Improving a computed minibinder against the DjlA N-terminal domain protein from Leeia

The target is the co-chaperone DjlA N-terminal domain-containing protein from Leeia.

Target sequence: MKHYALNSPEAMARILAMMIITDADVHPHEIELLDELNIYDVIGISRESFTQVFHDYLGDLSDEMDAEGHVQLVSSARLDEMLDCVTDPKKRLLTAAILLDISKSDHDLSEVEIAVFQHILAHWHITLDDIQSAMSEL
Starting binder sequence: MSFEEEDEEDEEEIERLRRAIKRGRIALREAIIRASARNEDGEDEEDEEDKREIRRLGAQLIRLISEFISFVFRRAERKRRRQ

Structure prediction before any mutation:
């Protein structure tokens, strides 16, 4: 898996990219929301770099598949490795808030998306209440 | 080309790619189920043909998602520049 600096915009962007493609059912509106919610400025990444992070993540999936001889679009081990690249509590809350905002815009949440989101919260030891409290202070 | 014509063409391409991705998901799931069924019949679970087919379908699915993502980002950029 591609290496990013701890707490970097790229480490956060990769988690967003993973969630957008979690069940291979990508909605164009989720990409448009990145502009509408000013996400690029919020996490400090250019549109070009975010696009590159997206393609690098897909390349990592492809490399894992070739080495493993099977396909896993969502893997607990890969997800935990990505989540461990964001260690700052405020950046964890920010990332989770962005994920929640993206998911709220799509009224048809899949079981996979819900499970992945719950896994992220459990791994980072944060609650939905923590996120909602942090969002109210903005 | 007018913005309206461009948007209609974009929507058609998005739908084409979404359908291709959906078919790819189904094909991959079915290949995995077939490989699992052979394993239950006592066949060698290291059947290289099953592994190759799953790898091929997975690679195809990832390529389709990559194409779709590239298209949607370029579309978002075009729309932003209109404003």
């Amino acid at each position: 898996m591609k290496h990013y600096a701890l707490n970097s915009p790229e480490a956060m962007a990769r988690i967003l990219a993973m969630m957008i493609i979690t069940d291979a059912d990508v909605h164009p509106h989720e990409i448009e929301l990145l502009d509408e919610l000013n996400i690029y400025d919020v996490i400090g990444i250019s549109r070009e770099s975010f696009t590159q992070v997206f393609h690098d993540y897909l390349g990592d999936l492809s490399d894992e598949m070739d080495a493993e001889g099977h396909v896993q679009l969502v893997s607990s081990a890969r997800l935990d490795e990505m989540l461990d690249c964001v260690t700052d509590p405020k950046k964890r809350l920010l990332t989770a808030a962005i994920l929640l905002d993206i998911s709220k815009s799509d009224h048809d949440l899949s079981e996979v998306e819900i499970a992945v989101f719950q896994h992220i919260l459990a791994h980072w030891h944060i609650t939905l209440d923590d996120i909602q409290s942090a969002m109210s202070e903005l | 080309m007018s913005f309206e014509e461009e948007d209609e063409e974009d929507e058609e391409e998005i739908e084409r790619l979404r359908r291709a991705i959906k078919r790819g998901r189904i094909a991959l799931r079915e290949a995995i189920i077939r490989a699992s069924a052979r394993n239950e019949d006592g066949e060698d679970e290291e059947d290289e043909e099953d592994k190759r087919e799953i790898r091929r379908l997975g690679a195809q699915l990832i390529r389709l998602i990559s194409e779709f993502i590239s298209f949607v980002f370029r579309r978002a950029e075009r729309k932003r520049r209109r404003q």

Both the complexes and the verdicts on binding below were computed, by judging interfaces that a model had generated; nothing was measured.

1. The starting binder served as the first working design, and this variant carried Leu28Asn and Ile69Leu. Leu28, on the binder's first helix, packed on the target's Val71; Ile69, on the second helix, packed on Phe54. Consider the two edits together: they were predicted to leave binding about where it was, so neither was kept. Asn28 only grazed Val71, while Leu69 reached Ile21, Val26 and Phe54. Perhaps the broader greasy contact at 69 offset the weaker one at 28.

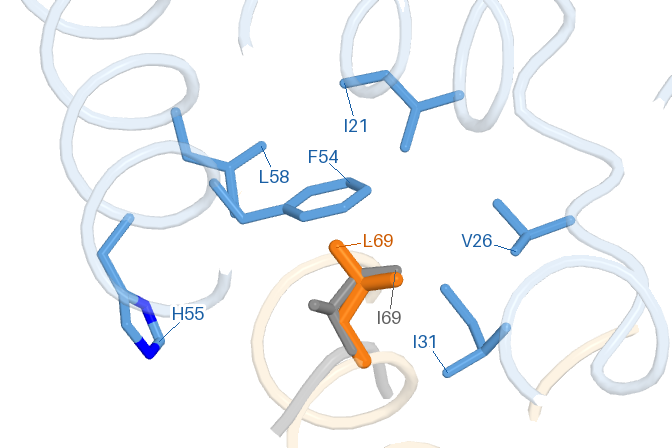
Ile69Leu, with the old side chain in gray, the new one in orange and target residues including Ile21, Val26 and Phe54 in blue. Throughout, dashed lines are the polar contacts of just the one model drawn; the description keeps to bonds found in a majority of the models.

2. The next variant carried Ala59Lys and Ile69Val, both on the second helix. Ala59 lay near the target's Met65 with little contact, and Ile69 packed on Phe54. Provided both edits were present, the binder's hold on the target was predicted to tighten, and both were carried into the working design. Lys59 packed on Asp66 and formed a salt bridge with it, while Val69 touched Ile31 and Phe54. The new pairing of opposite charges is a likely contributor, though the edits were not separated.

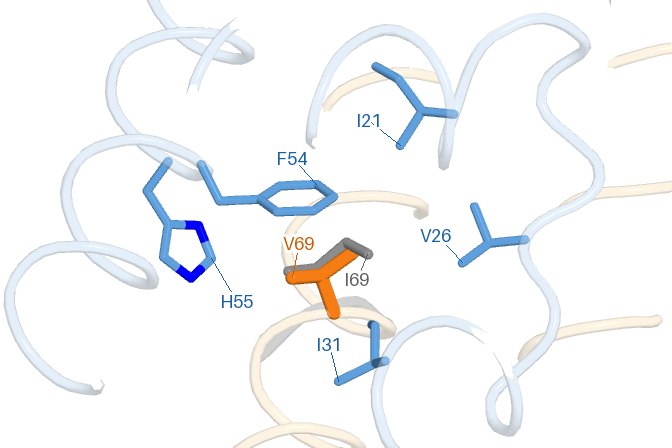
Ile69Val beside the target's Ile31 and Phe54.

3. Ile14Tyr and Ile65Trp came next. Ile14, on the first helix, packed on the target's Pro28; Ile65, on the second, sat against Ala24 and Leu58. When the pair was introduced into the working design, predicted binding declined sharply, and the design stayed unchanged. Tyr14 kept Pro28 and added a hydrogen bond to the backbone of His29, and Trp65 packed on Ile20, Ile21, Val26 and Leu58. Yet Arg18 lost its salt bridge with Asp25. The bulk of Trp65 may have disturbed its surroundings, outweighing the added contacts.

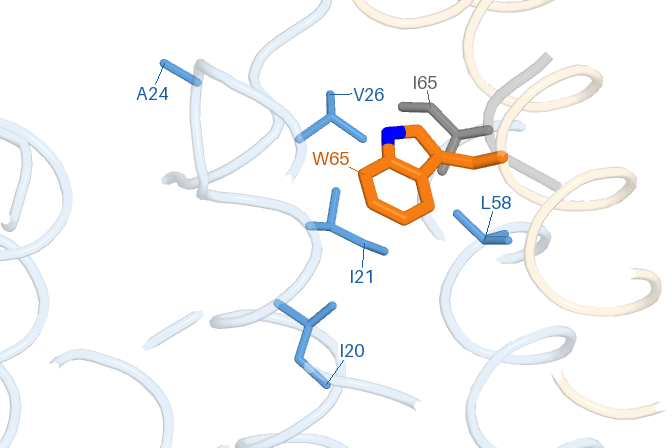
Ile65Trp among the target's Ile20, Ile21, Val26 and Leu58.

4. This variant paired Leu28Ile with Ile54Leu, exchanges of similar size and greasiness. Both old residues, one on each helix, packed on the target's Val71. In this binder, the two edits together were not expected to alter binding appreciably, and they were set aside. Neither new side chain held a steady contact with the target. The verdict suggests that these touches on Val71 counted for little.

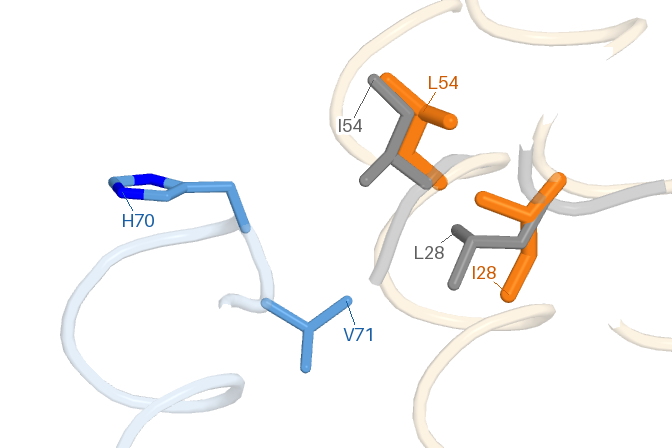
Leu28Ile and Ile54Leu near the target's His70 and Val71.

5. Leu61Glu and Phe68Trp were tried on the second helix. Leu61 had only slight contact with the target's Ala24, while Phe68 packed on Val26 and Pro28. With the working design as reference, the variant was predicted to be roughly equivalent, and the reference was retained. Glu61 sat at the margin near Leu73. Trp68 packed on Ile20, Val26, His27 and Ile31 and hydrogen-bonded to the backbone of Val26, but Arg18 gave up its salt bridge with Asp25. Gains and losses may have cancelled.

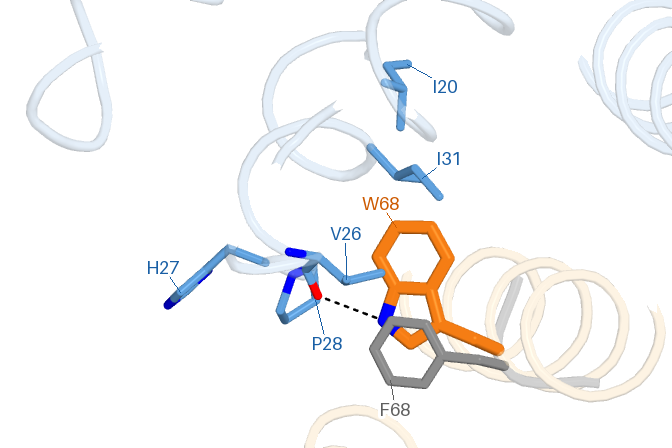
Phe68Trp against the target's Ile20, Val26, His27 and Ile31.

6. Two more second-helix residues changed in Phe73Arg and Arg75Gln. Phe73 was packed among the target's Ile31, Phe50, Thr51 and Phe54, and Arg75 formed a salt bridge with Glu32. It was through these edits that the binder was modified, and its predicted affinity for the target fell steeply; neither was adopted. Arg73 made hydrogen bonds to Tyr40, Thr51 and the backbone of Arg47, but lost the packing on both phenylalanines. Gln75 scarcely met Glu32. A charged side chain was probably a poor substitute for an aromatic one in this greasy setting.

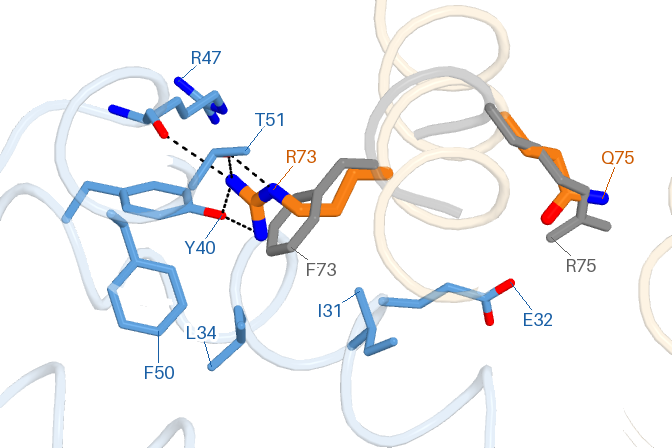
Phe73Arg and Arg75Gln near the target's Glu32, Tyr40, Arg47, Phe50 and Thr51.

7. Ser66Leu was combined with Phe73Tyr. Ser66 hydrogen-bonded to the target's His55, and Phe73 still filled its place among Ile31, Phe50, Thr51 and Phe54. Consider this pair as a unit: it was predicted to worsen binding greatly, so the working design stood. Leu66 packed on His55 and Leu58 in place of the hydrogen bond, while Tyr73 kept only Ile31. Tyrosine's added polar group may have suited the greasy pocket badly, although Ser66Leu could have shared in the loss.

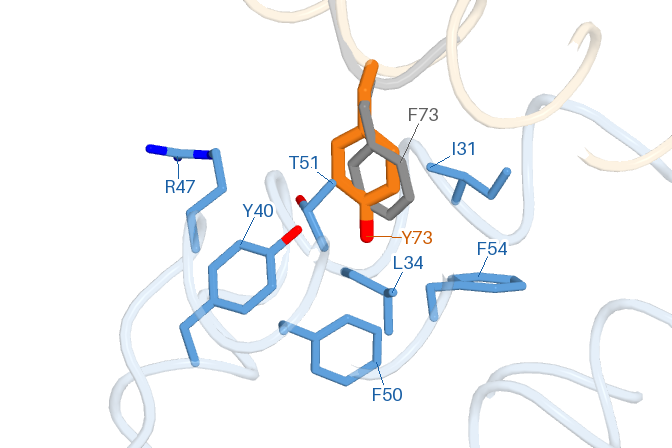
Phe73Tyr with the target's Ile31, Phe50, Thr51 and Phe54.

8. Here Ile54Phe joined Arg75Leu. Ile54 packed on the target's Val71, and Arg75 held its salt bridge with Glu32. Provided both edits were present, the binder's hold was predicted to loosen, and the variant was dropped. Phe54 brushed Gly69, and Leu75 found no steady partner. Leucine carries no charge and so cannot pair with Glu32, a plausible cause of the decline.

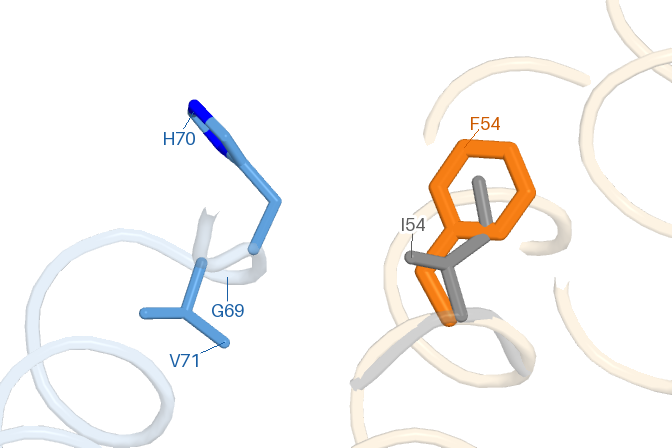
Ile54Phe beside the target's Gly69, His70 and Val71.

9. Ile54Phe returned, this time with Phe68Val. Ile54 again started on the target's Val71, and Phe68 on Val26 and Pro28. When these edits entered the working design, predicted binding held roughly steady, and no change was carried forward. Phe54 once more only skimmed Gly69; Val68 kept Val26 but lost Pro28. The smaller side chain was apparently still greasy enough at 68.

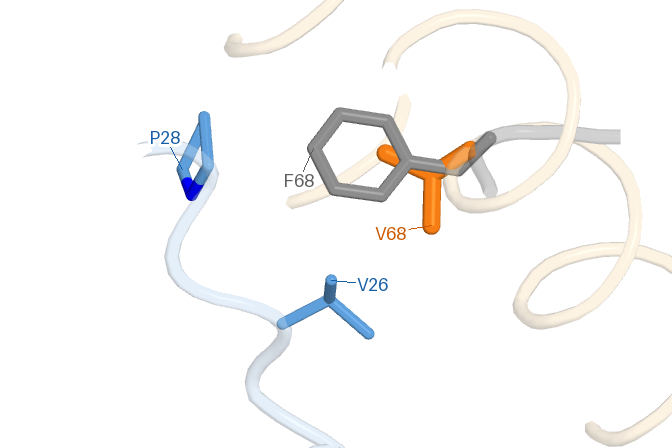
Phe68Val near the target's Val26 and Pro28.

10. Lys51Met and Arg75Leu followed. Lys51, near the start of the second helix, was at the fringe by the target's Gly69, and Arg75 bridged to Glu32. In this binder, the combination was predicted to reduce binding severely, and it was rejected. Met51 packed on His70, but Leu75 again had no steady contact. Losing the charge pair with Glu32 is a reasonable suspect, though the contacts do not show why the drop was so large.

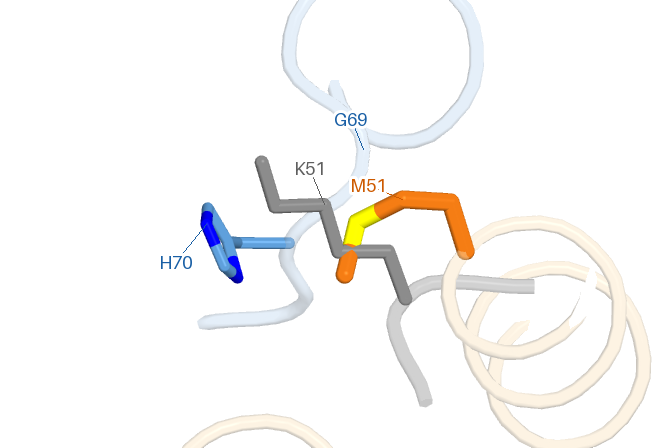
Lys51Met with the target's Gly69 and His70.

11. Phe68Trp was tried again, now with Val72Tyr. Phe68 packed on the target's Val26 and Pro28, and Val72 on Pro28 and Ile31. Measured against the working design only in computation, the variant was predicted to be worse, and the design was left alone. Trp68 packed on Ile20, Val26, His27 and Ile31, and Tyr72 kept both of its old partners. Since Phe68Trp had been tolerated beside a different edit, the bulk of Tyr72 is the likelier problem, but this was not isolated.

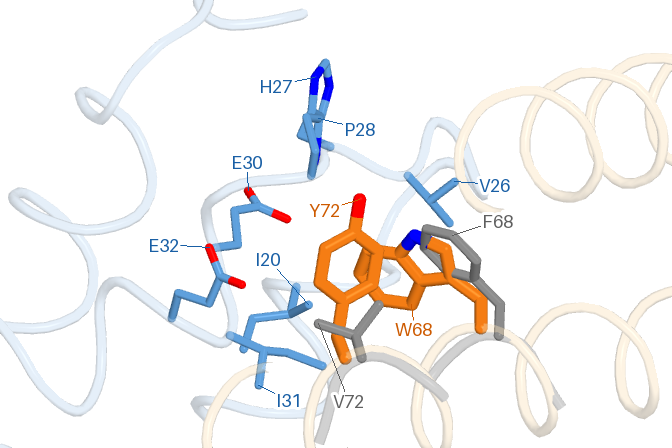
Phe68Trp and Val72Tyr around the target's Val26, His27, Pro28 and Ile31.

12. Ile14Val and Leu28Val both trimmed greasy residues on the first helix. Ile14 packed on the target's Pro28, and Leu28 on Val71. It was through these edits that the binder was modified, and its predicted affinity stayed about level, so the working design was kept. Val14 had only light contact with Pro28, while Val28 still packed on Val71. Both sites apparently tolerated a slightly smaller greasy side chain.

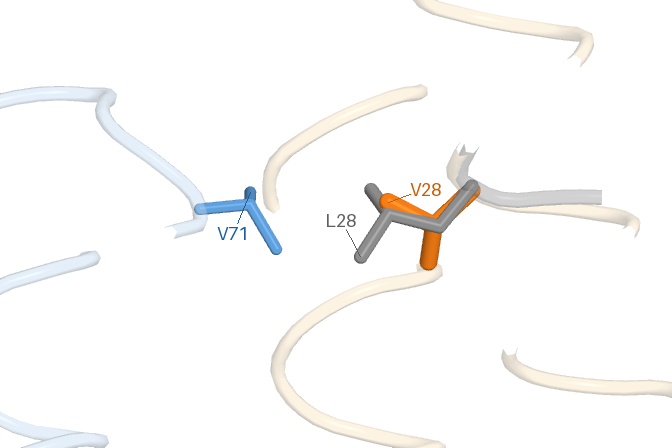
Leu28Val against the target's Val71.

13. Phe68Met was paired with Val72Pro. Phe68 packed on the target's Val26 and Pro28, and Val72 on Pro28 and Ile31. Consider the two together: they were predicted to weaken binding heavily, and neither went forward. Met68 kept both old contacts, and Pro72 even added Glu32, but Phe73 lost Phe54 and Ser70 lost its hydrogen bond to His55. Proline fits poorly within a helix, which may explain the damage to its neighbors.

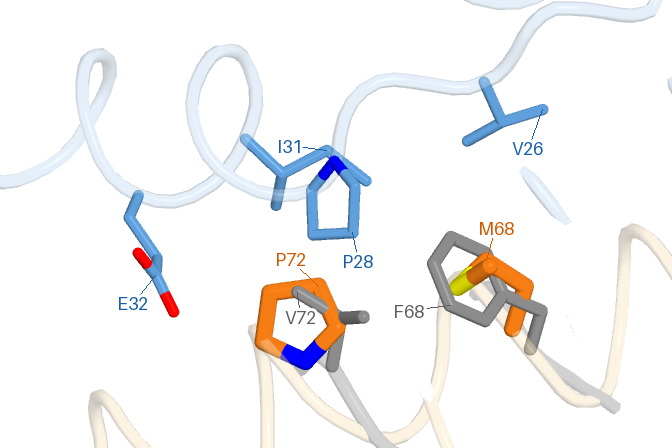
Phe68Met and Val72Pro by the target's Val26, Pro28, Ile31 and Glu32.

14. Arg18Thr and Ile21Phe altered the first helix. Arg18 formed a salt bridge with the target's Asp25 and hydrogen-bonded to the backbone of Val26; Ile21 had slight contact with Ala24. Provided both edits were present, the grip on the target was predicted to slacken, and the variant was discarded. Phe21 packed on Ala24 and Asp25, but Thr18 had no steady contact. The uncharged threonine could not replace arginine's pairing with Asp25, which probably mattered more than the added packing.

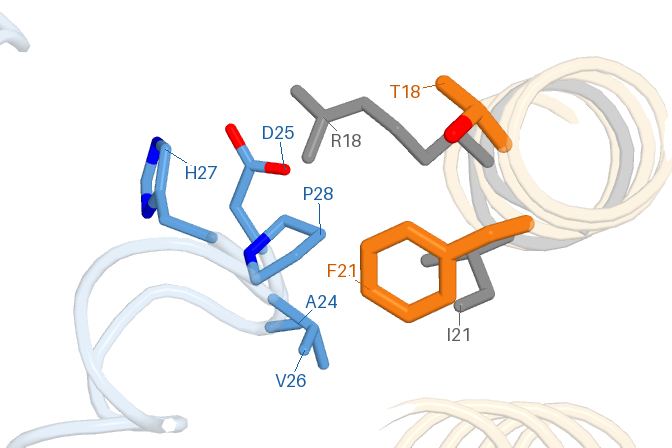
Arg18Thr and Ile21Phe near the target's Ala24, Asp25 and Val26.

15. Arg25Glu came with Arg75Pro. Arg25, on the first helix, packed on the target's Ala24, and Arg75 formed its salt bridge with Glu32. When the pair was introduced into the working design, predicted binding declined, and the design was not updated. Glu25 still packed on Ala24, whereas Pro75 was left with a faint touch on Arg47, and Lys79 also lost its salt bridge with Glu32. The missing charge pairs are the likeliest explanation.

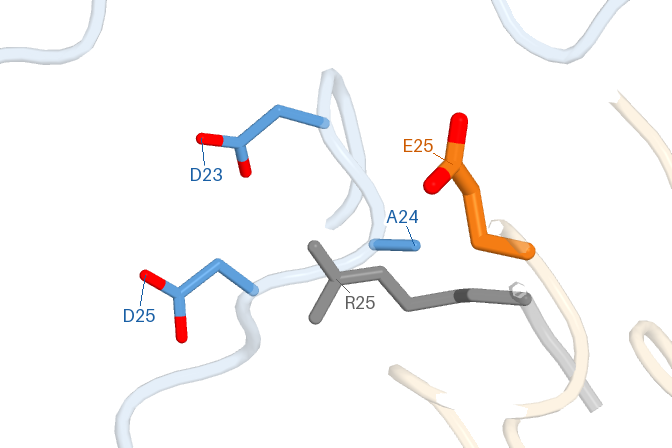
Arg25Glu with the target's Asp23, Ala24 and Asp25.

16. Two tryptophans were introduced with Gly58Trp and Ile65Trp. Gly58 made only marginal contact with the target's Met65 and Val71, and Ile65 packed on Ala24 and Leu58. In this binder, the edits were predicted to reduce binding drastically, and both were left out. Trp58 packed on Leu61, Ser62, Val71 and Leu73 and hydrogen-bonded to the backbone of Leu61; Trp65 added Leu73. Lys59, however, exchanged Asp66 for Asp63. So much bulk probably strained the fit despite the extra contacts.

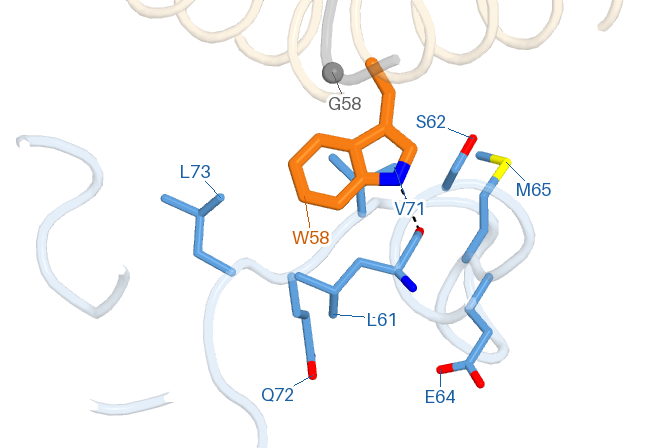
Gly58Trp among the target's Leu61, Ser62, Val71 and Leu73.

17. Arg25Gln and Val72Asn made two positions polar and uncharged. Arg25 packed on the target's Ala24, and Val72 on Pro28 and Ile31. With the working design as reference, the variant was predicted to be about equal, so the reference remained. Gln25 kept Ala24 and hydrogen-bonded to the backbone of Asp23, and Asn72 kept both partners. The similar size of asparagine and valine may have helped preserve that packing.

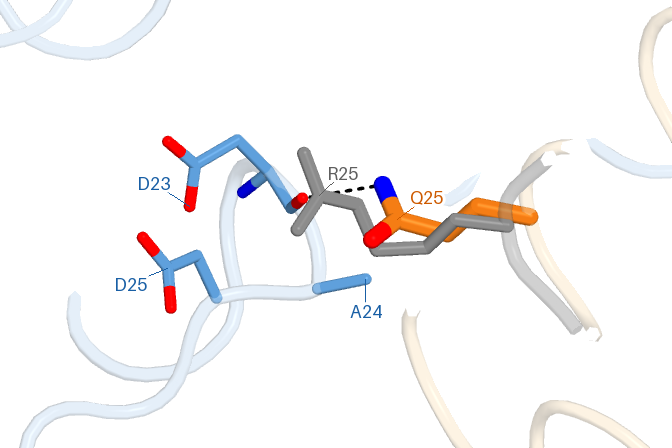
Arg25Gln near the target's Asp23, Ala24 and Asp25.

18. Leu17Tyr was combined with Ile54Ala. Leu17, on the first helix, had no steady contact with the target, and Ile54 packed on Val71. It was through these edits that the binder was modified, and its predicted affinity rose; both were carried forward. Tyr17 also lacked a steady contact, and Ala54 just met Val71, while the binder's Ile32 now packed there. The smaller alanine may have made room for Ile32, but the contacts do not explain what Tyr17 contributed.

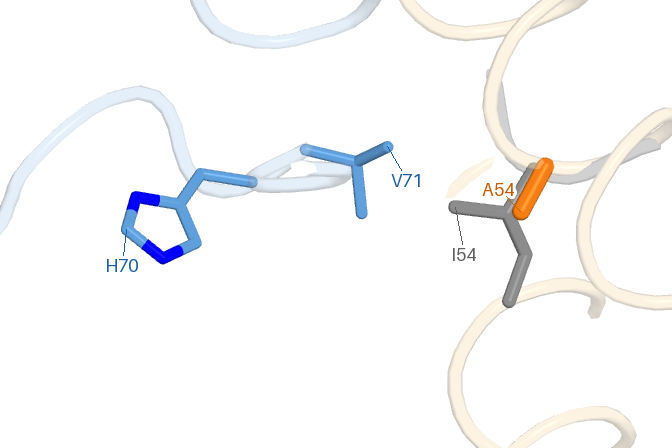
Ile54Ala beside the target's His70 and Val71.

The last working design was the best overall, predicted to bind far better than the starting binder. It carried Leu17Tyr, Ile54Ala, Ala59Lys and Ile69Val.

Final binder sequence: MSFEEEDEEDEEEIERYRRAIKRGRIALREAIIRASARNEDGEDEEDEEDKREARRLGKQLIRLISEFVSFVFRRAERKRRRQ

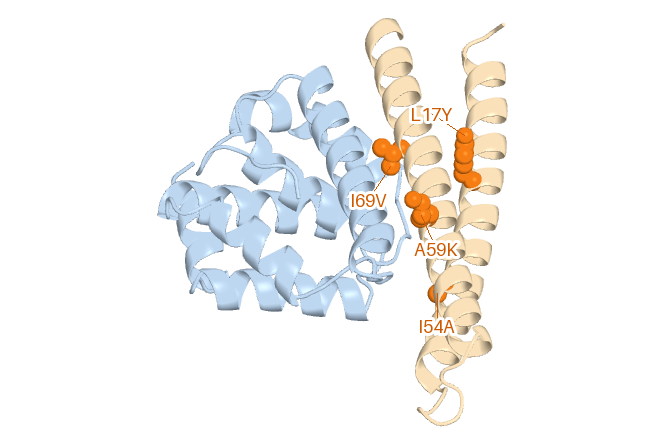
The whole final complex, with the target in pale blue, the binder in pale orange and the changed side chains as orange spheres.

What this target wants from a binder

The predictions favor a second helix with a greasy face and charged residues beside it. Position 73 calls for phenylalanine among the target's Ile31, Phe50, Thr51 and Phe54; arginine and tyrosine there both accompanied large losses. Position 75 favors arginine opposite Glu32, since every variant that replaced it fared worse, always alongside another edit. Lysine at 59, facing Asp66, and valine at 69 arrived together in an improved design, so their shares are unknown.

Position 65 suits isoleucine, and tryptophan is best avoided, as it came with a steep loss both times. Position 72 accepted asparagine, but tyrosine and proline appeared in weaker variants. Position 68 was more forgiving: valine and tryptophan were each tolerated in at least one pairing. On the first helix, arginine at 18 is worth keeping for Asp25, though its loss was tested only alongside Ile21Phe.

Around the target's Val71 the demands look loose. Position 28 tolerated several replacements, and 54 took other greasy residues without clear harm of their own, with alanine part of an improved pair. The broader lesson is that added contacts did not guarantee a better prediction: fit and matched charge seemed to matter more than bulk.